# Designing an antibody Fv against an ArsR/SmtB family transcription factor

The target is an ArsR/SmtB family transcription factor from Actinomycetes.

Target sequence: MDRSTAKIFEALGDPVRRFILELVAADEQPAGAVVAAVQQRAPISQPGVSQQRKVLRGAGLVSVRAEGPRRLVARDPPGVDAARA

Starting Fv, numbered sequentially along each chain: VH: DVQLQESGPSLVKPSQTLSLTCSVTGDSISSNRNSWIRKFPGNRLEYMGYVRSDGNTLYNPSLKSRISITRDTSKNQYYLDLNSVTTEDTATYYCANSRRRYWGQGTLVTVSA VL: DIVLTQSPATLSVTPGNSVSLSCRASQSVIIILHWYQQKSHESPRLLIKFASTLESGIPSRFSGSGSGTDFTLSINSVETEDFGMYFCQQSFVFPFTFGGGTKLEIK

This is the structural model for those sequences.
């Protein structure tokens, strides 16, 4: 298992991170909606949700883009999706 | 402009495999989640599933054993195969780019003996 | 699966009047609810995303509101081009689901 693959498996070890990936799997979602959805299911602060998203982004599993005043979170494929960043 | 166009047979016999192609112009399918959606007679819409940029798929559980969504990035096309069809699979089939909310024009597929 | 229930099934309106269409979800979808218009022999057209955000190119007489389980599409001063089917769709929990639709027709 190479280091990129190990980083992905580590990122997927957390239930909150897996839930975030499910939320953004087929469609991008506003960052605020991701926070709200996670907080419905877990006792986690907004900074805590943002930290989980940063772990996913660092593993190449999500991307964030700006659209006007909104930040939209989307699922990225592992290791191959650099053109989307 | 992004355009999606469905193609394939309009008539399929029961127990056969329904096979459709979505041809995409104006954007790369590699940058998008590429979906299939169908509309039954009576205006009920069903999200069938998609193929992601990395080639992985997610299928509606109601179809999981019968559905396959694949792609050919060199042709900028993606495909639907629905096995073992019945008359209940008669519908208008749409391909869609979920991020950009673009839809093809739809193609009516009738399953009839 | 999250069931989306739209009401009314049919809504008759004289052009120039305003209407509201309801979509209710069987469980909370936060704001991850979208509205589409579909006219005869056309594909669906996205109108509203994330409950209240107007899609680019859609007339400002369309608006959306609601959160959780209760959502509304409003059309101020209906125009003849607005007649057709309207569907809500949730993309919060897979499988994504659509409402049964509301037909907007001329009175």

All structures and binding effects here come from computation, with no measurements behind them.

## Step 1: light F50I

Light F50I is predicted to weaken binding. In the parent (the best design so far), this CDR-L2 phenylalanine rests against target P30. The variant cannot be placed reliably, but a flat ring plausibly covers proline better than branched isoleucine does. F50 stays.

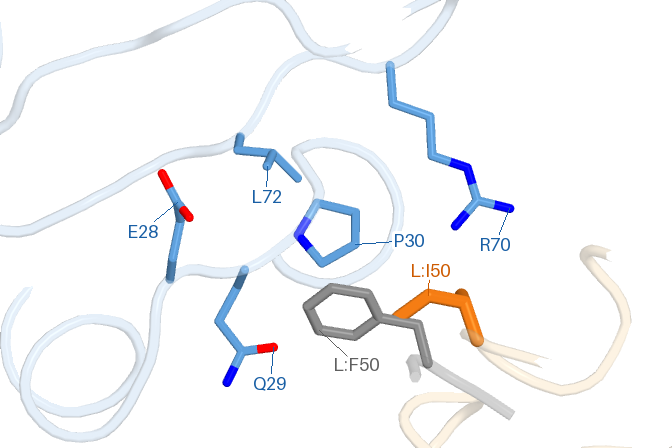
Light F50I near P30, R70 and L72, with the old side chain gray, the new one orange and target residues blue. Here and below, any dashes link polar atoms that lie close in one sampled model; some don't hold up in repeat predictions, and the text doesn't count them.

## Step 2: light S91T

This CDR-L3 swap ranks better and becomes the parent. Both residues hydrogen-bond to target Q29 through their own backbone, so threonine's extra methyl may help by steadying the loop. Elsewhere, heavy R99 gains packing against target R65, and heavy R52 loses an unfavorable approach to target R75.

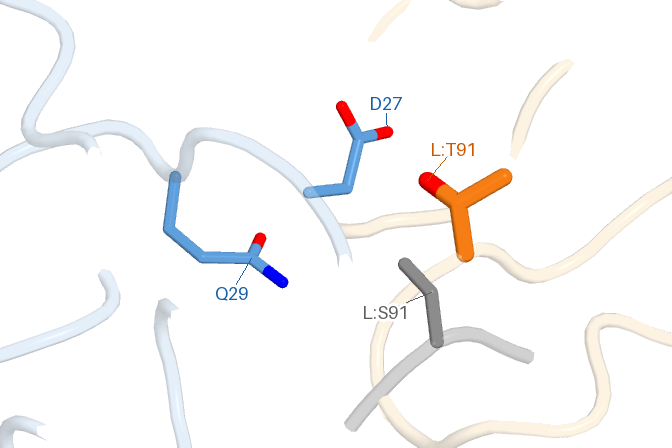
Light S91T with target D27 and Q29.

## Step 3: light T91E

The predicted effect of light T91E is strongly negative. T91's backbone bond to target Q29 gives way to an uncertain binding mode. Glutamate would put a longer, negative side chain near target D27, so repulsion is a reasonable guess. T91 stays.

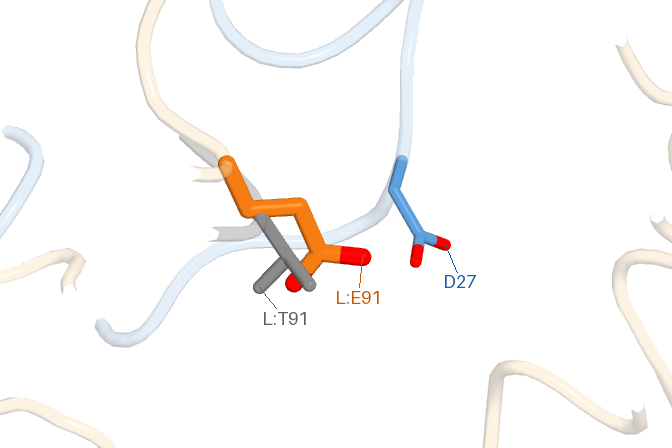
Light T91E beside target D27.

## Step 4: heavy Y50F

Heavy Y50F ranks level with the parent and is not kept. This CDR-H2 tyrosine hydrogen-bonds to the backbone of target A26, while phenylalanine simply leans on that residue. The hydroxyl appears dispensable.

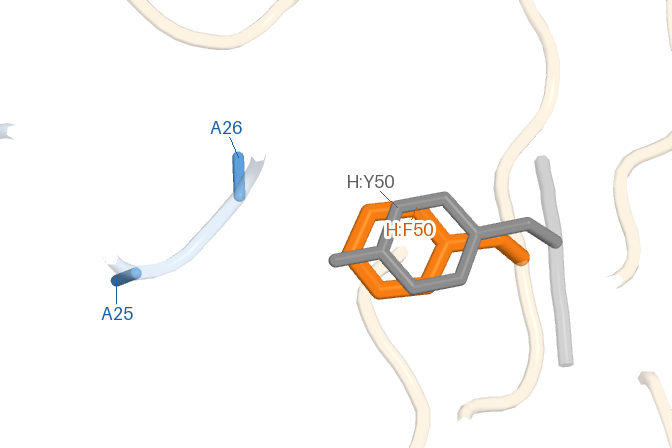
Heavy Y50F with target A25 and A26.

## Step 5: light S52A

Light S52A leaves predicted binding essentially unchanged. Neither residue at this CDR-L2 position holds a lasting contact with the target, so there is little to gain or lose. The parent stands.

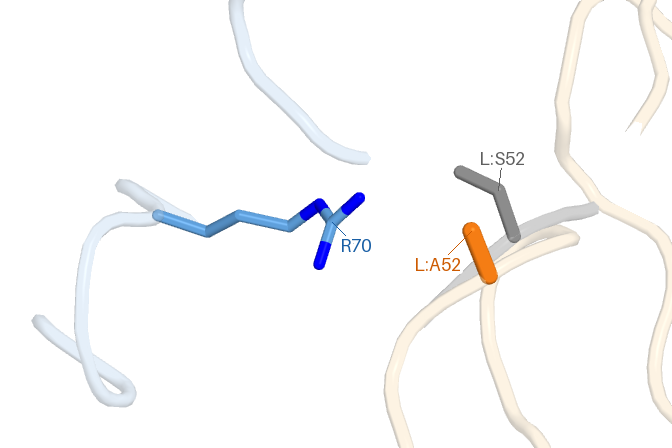
Light S52A and target R70.

## Step 6: heavy R52L, light I30L and light T91G

Together these swaps are expected to hurt badly, and all are dropped. In the parent, heavy R52 grazes target R75 and P77, light I30 in CDR-L1 lies against the helical A33 and A37, and light T91 bonds to Q29. No dependable complex emerges. Glycine could loosen CDR-L3, but the blame cannot be assigned.

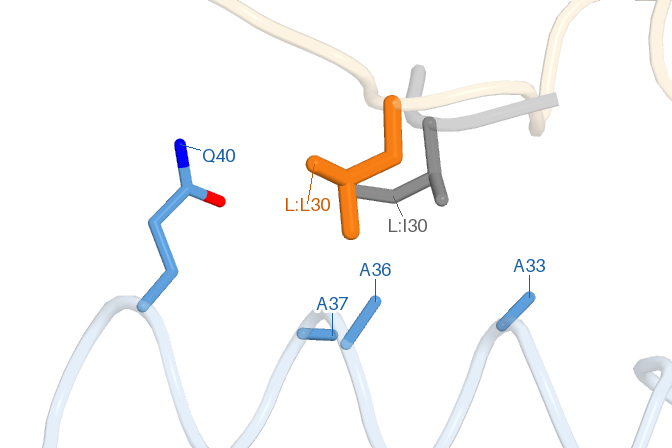
Light I30L with target A33, A36, A37 and Q40.

## Step 7: heavy Y50K, heavy R52Y and light S28F

This trio ranks about the same as the parent, which stays. Heavy K50 preserves the bond to target A26's backbone and adds packing there. Heavy Y52 turns a glancing contact into a bond to A25's backbone and packing against R75, while light F28 meets Q40 more fully than serine did. However, heavy R33 loses its bond to A26, which may offset the gains.

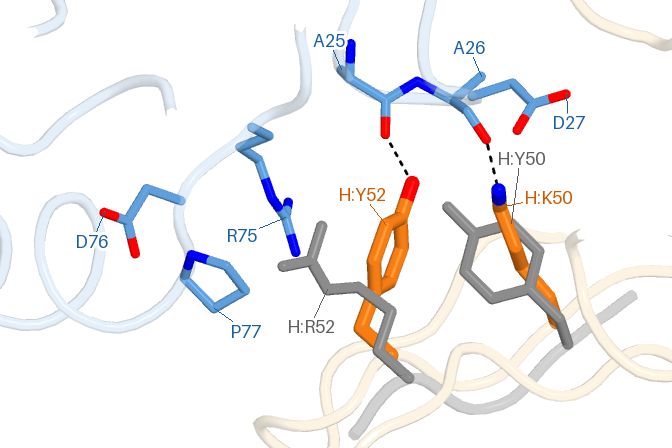
Heavy R52Y and Y50K near target A25, A26, R75 and P77.

## Step 8: light F96W

The predicted effect of light F96W is neutral. Both CDR-L3 rings sit against target A26 and D27, and heavy R99 loses its packing with target R65. The larger ring finds no new partner and is not kept.

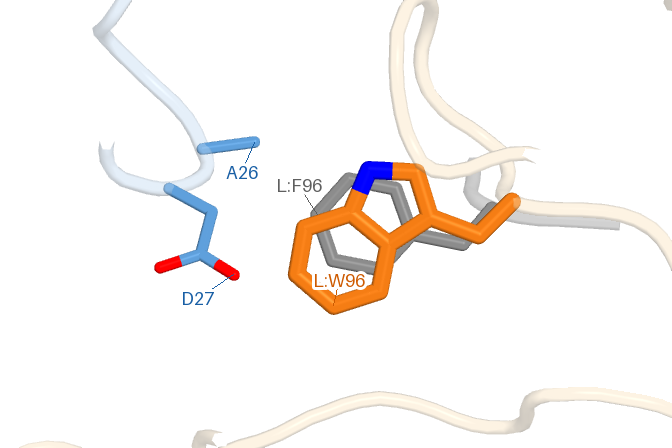
Light F96W with target A26 and D27.

## Step 9: heavy D54F, light S28L and light F50W

The combination ranks far worse and is discarded. In the parent, heavy D54 contacts target P77, light S28 brushes Q40, and light F50 nestles among P30, R70 and L72. Tryptophan might crowd that site, but with three enlarged side chains and no trustworthy placement, the cause remains open.

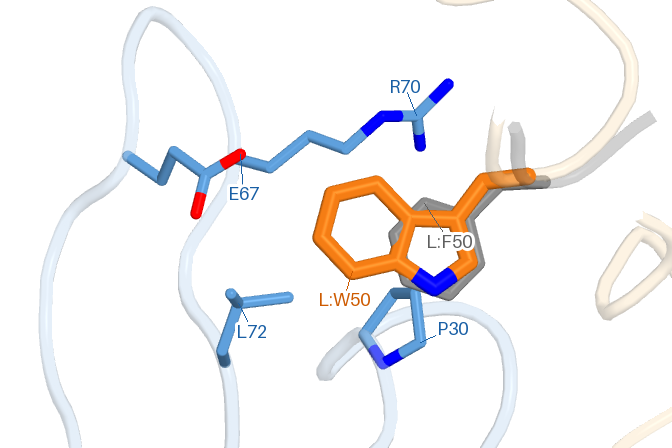
Light F50W among target P30, E67, R70 and L72.

## Step 10: heavy S98Q

Heavy S98Q is predicted to strengthen binding and joins the parent. In CDR-H3, serine only just reaches target D27, whereas glutamine lies against it and forms a hydrogen bond. A longer side chain with an amide donor suits a carboxylate, apparently enough to outweigh the loss of heavy R33's salt bridge to D27.

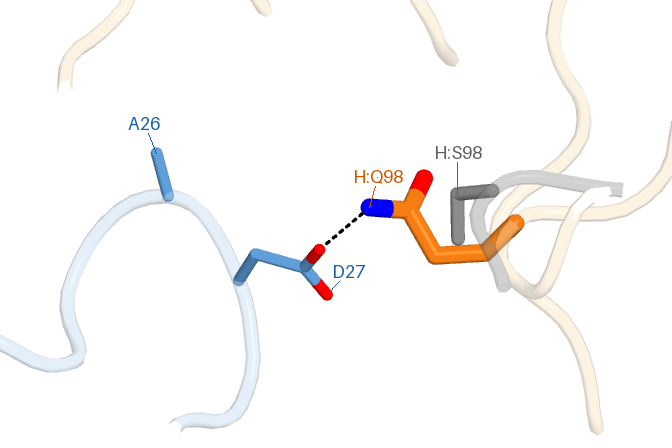
Heavy S98Q with target A26 and D27.

## Step 11: heavy R33K, light I31L and light T91Q

These swaps are expected to hurt, so the parent stands. Heavy K33 in CDR-H1 keeps the bond to target A26's backbone and adds a salt bridge to D27. Light Q91 keeps the Q29 bond and also bonds to D27. Light L31 loses isoleucine's faint contacts with P30, A33 and R70. These contacts do not readily explain the decline.

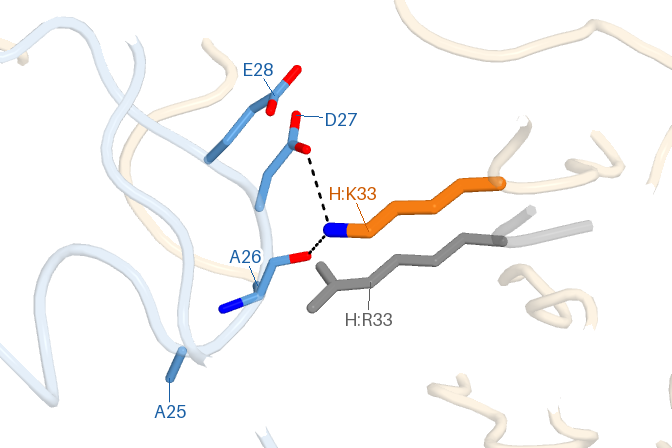
Heavy R33K near target A26, D27 and E28.

## Step 12: heavy R52I, heavy L58Y and light F50Y

The predicted effect is negative, and none of the swaps is kept. Light Y50 retains the ring's contacts and adds a bond to target E28's backbone. Heavy I52 and Y58, however, only skim the target, giving up packing against P77 and A26, respectively.

Heavy S53 picks up P77, but the heavy Q98 bond to D27 disappears, as does packing by heavy R99 on R65 and light F94 on A26. The scattered losses probably outweigh the gains.

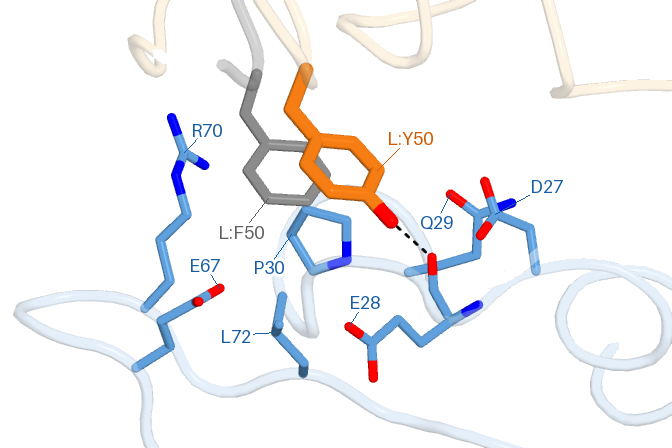
Light F50Y with target E28, P30, R70 and L72.

## Step 13: light F92L

On its own, light F92L ranks far worse. The CDR-L3 phenylalanine spans target L23 and A37, both on helices, and the variant has no convincing docked position. With the surrounding loop unchanged, leucine may cover this hydrophobic patch poorly. The parent keeps F92.

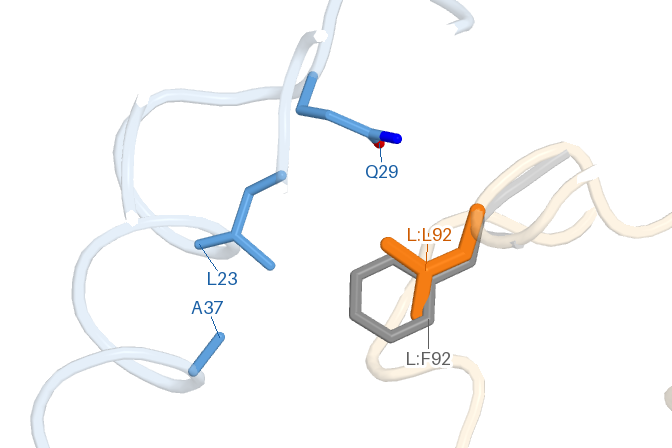
Light F92L, overlaid on the parent's pose, with target L23, Q29 and A37.

## Step 14: heavy R33D

Heavy R33D is predicted to weaken binding and is dropped. Arginine bonds to target A26's backbone, while aspartate makes no stable contact. It is short, cannot donate that bond and shares the charge of nearby D27. Heavy R52 trades P77 packing for a bond to A25's backbone, and heavy D54 gains a salt bridge to R75, evidently without compensating.

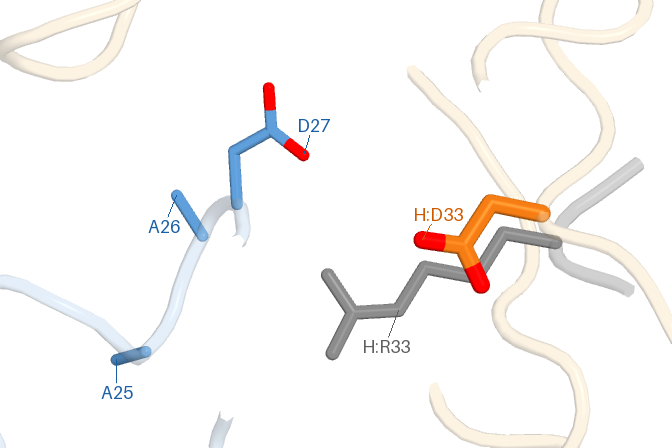
Heavy R33D with target A25, A26 and D27.

## Step 15: heavy D54T

Heavy D54T is expected neither to help nor to hurt. It removes a negative charge from CDR-H2 near target D81, but threonine finds no partner. The repulsion was presumably minor, and D54 stays.

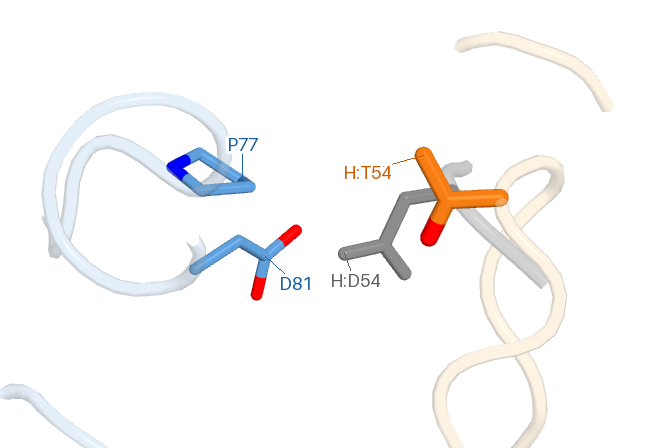
Heavy D54T near target P77 and D81.

## Step 16: heavy R33Y, heavy R99D and light I31L

This set ranks much worse and is rejected. In the parent, heavy R33 bonds to target A26, heavy R99 forms a salt bridge with E28 while lying against the like-charged R65, and light I31 is peripheral. The variant's placement is unreliable. Removing two positive charges and adding a negative one near D27 and E28 is a plausible cause, though no swap is isolated.

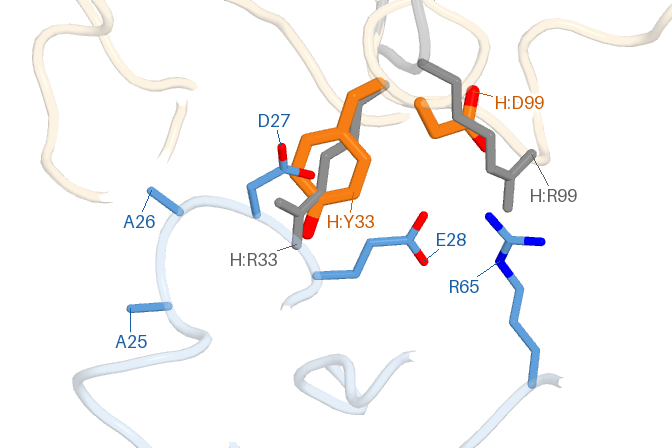
Heavy R33Y and R99D, overlaid on the parent's pose, with target A26, D27, E28 and R65.

## Step 17: heavy R33N

The predicted effect of heavy R33N is negative, so arginine stays. Asparagine only brushes target A26, losing the backbone bond, while heavy R52 comes off P77 and light I32 off Q29. Since a neutral residue also falls short, reach or positive charge probably matters here.

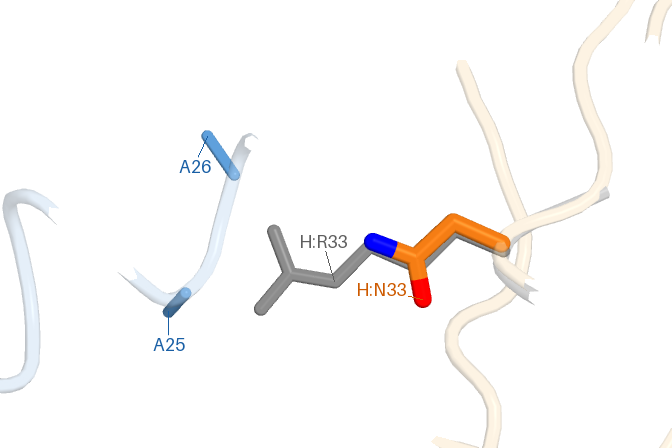
Heavy R33N near target A25 and A26, with the parent overlaid on the new pose.

## Step 18: light F92L, V93L and F96L

These CDR-L3 swaps are predicted to strengthen binding greatly and are all kept. Light L92 holds target L23, gives up A37 and bonds to Q29 through its own backbone. Light L93 reaches E22 and L23, where valine had no regular contact. Light L96 keeps A26 but releases D27.

Heavy R33 shifts its backbone bond from A26 to V24 and gains packing and a salt bridge with D27, while heavy Y50 and L58 lose their A26 contacts. Because F92L alone ranked far worse, the loop seems to repack as a unit, and no single swap can take the credit.

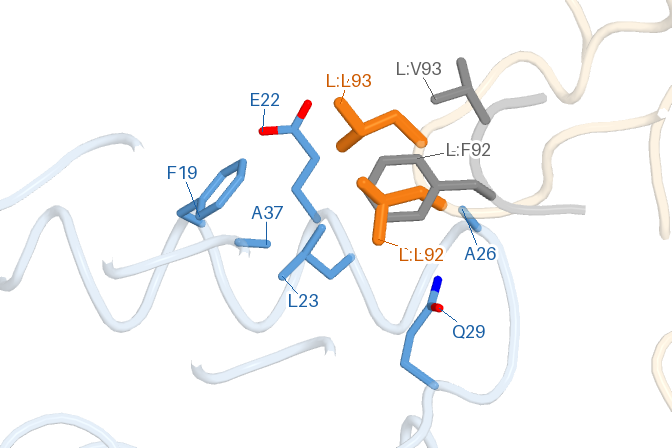
Light F92L and V93L with target E22, L23, Q29 and A37.

## The final design

The design from step 18 is the best overall, ranking far better than the start with a confidently predicted interface. It carries heavy S98Q and light S91T, F92L, V93L and F96L.

Final sequence: VH: DVQLQESGPSLVKPSQTLSLTCSVTGDSISSNRNSWIRKFPGNRLEYMGYVRSDGNTLYNPSLKSRISITRDTSKNQYYLDLNSVTTEDTATYYCANQRRRYWGQGTLVTVSA VL: DIVLTQSPATLSVTPGNSVSLSCRASQSVIIILHWYQQKSHESPRLLIKFASTLESGIPSRFSGSGSGTDFTLSINSVETEDFGMYFCQQTLLFPLTFGGGTKLEIK

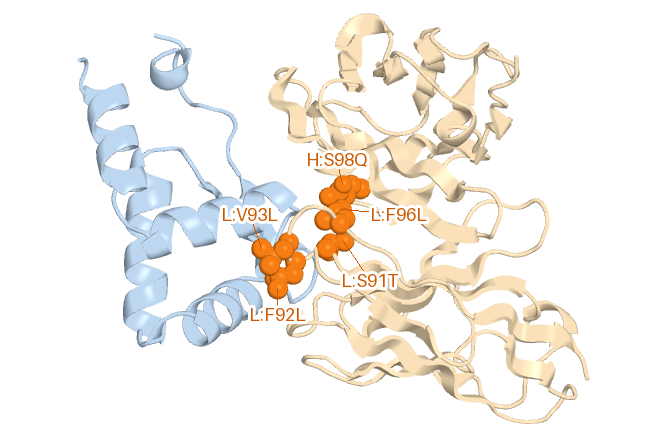
The final complex, with the target pale blue, the binder pale orange and side chains changed from the start as orange spheres.

## What this target wants

The predictions favor positive charges and hydrogen-bond donors around the target's acidic loop. Heavy R33 and R101 form salt bridges with D27, heavy Q98 and light T91 hydrogen-bond to it, and heavy R99 pairs with E28.

Nearby, they favor hydrophobic side chains: light L92 and L93 on target L23, light F94 and L96 on A26, light I30 and I32 around A33, and light F50 against P30 and R70. Light K49 and T53 add polar contacts with E67 and R70.

The modelled results argue against glutamate at light 91, aspartate or asparagine at heavy 33, isoleucine at light 50, and leucine at light 92 without its accompanying swaps. Heavy 50, heavy 54 and light 52 look more tolerant, and extra contacts alone do not guarantee a better rank.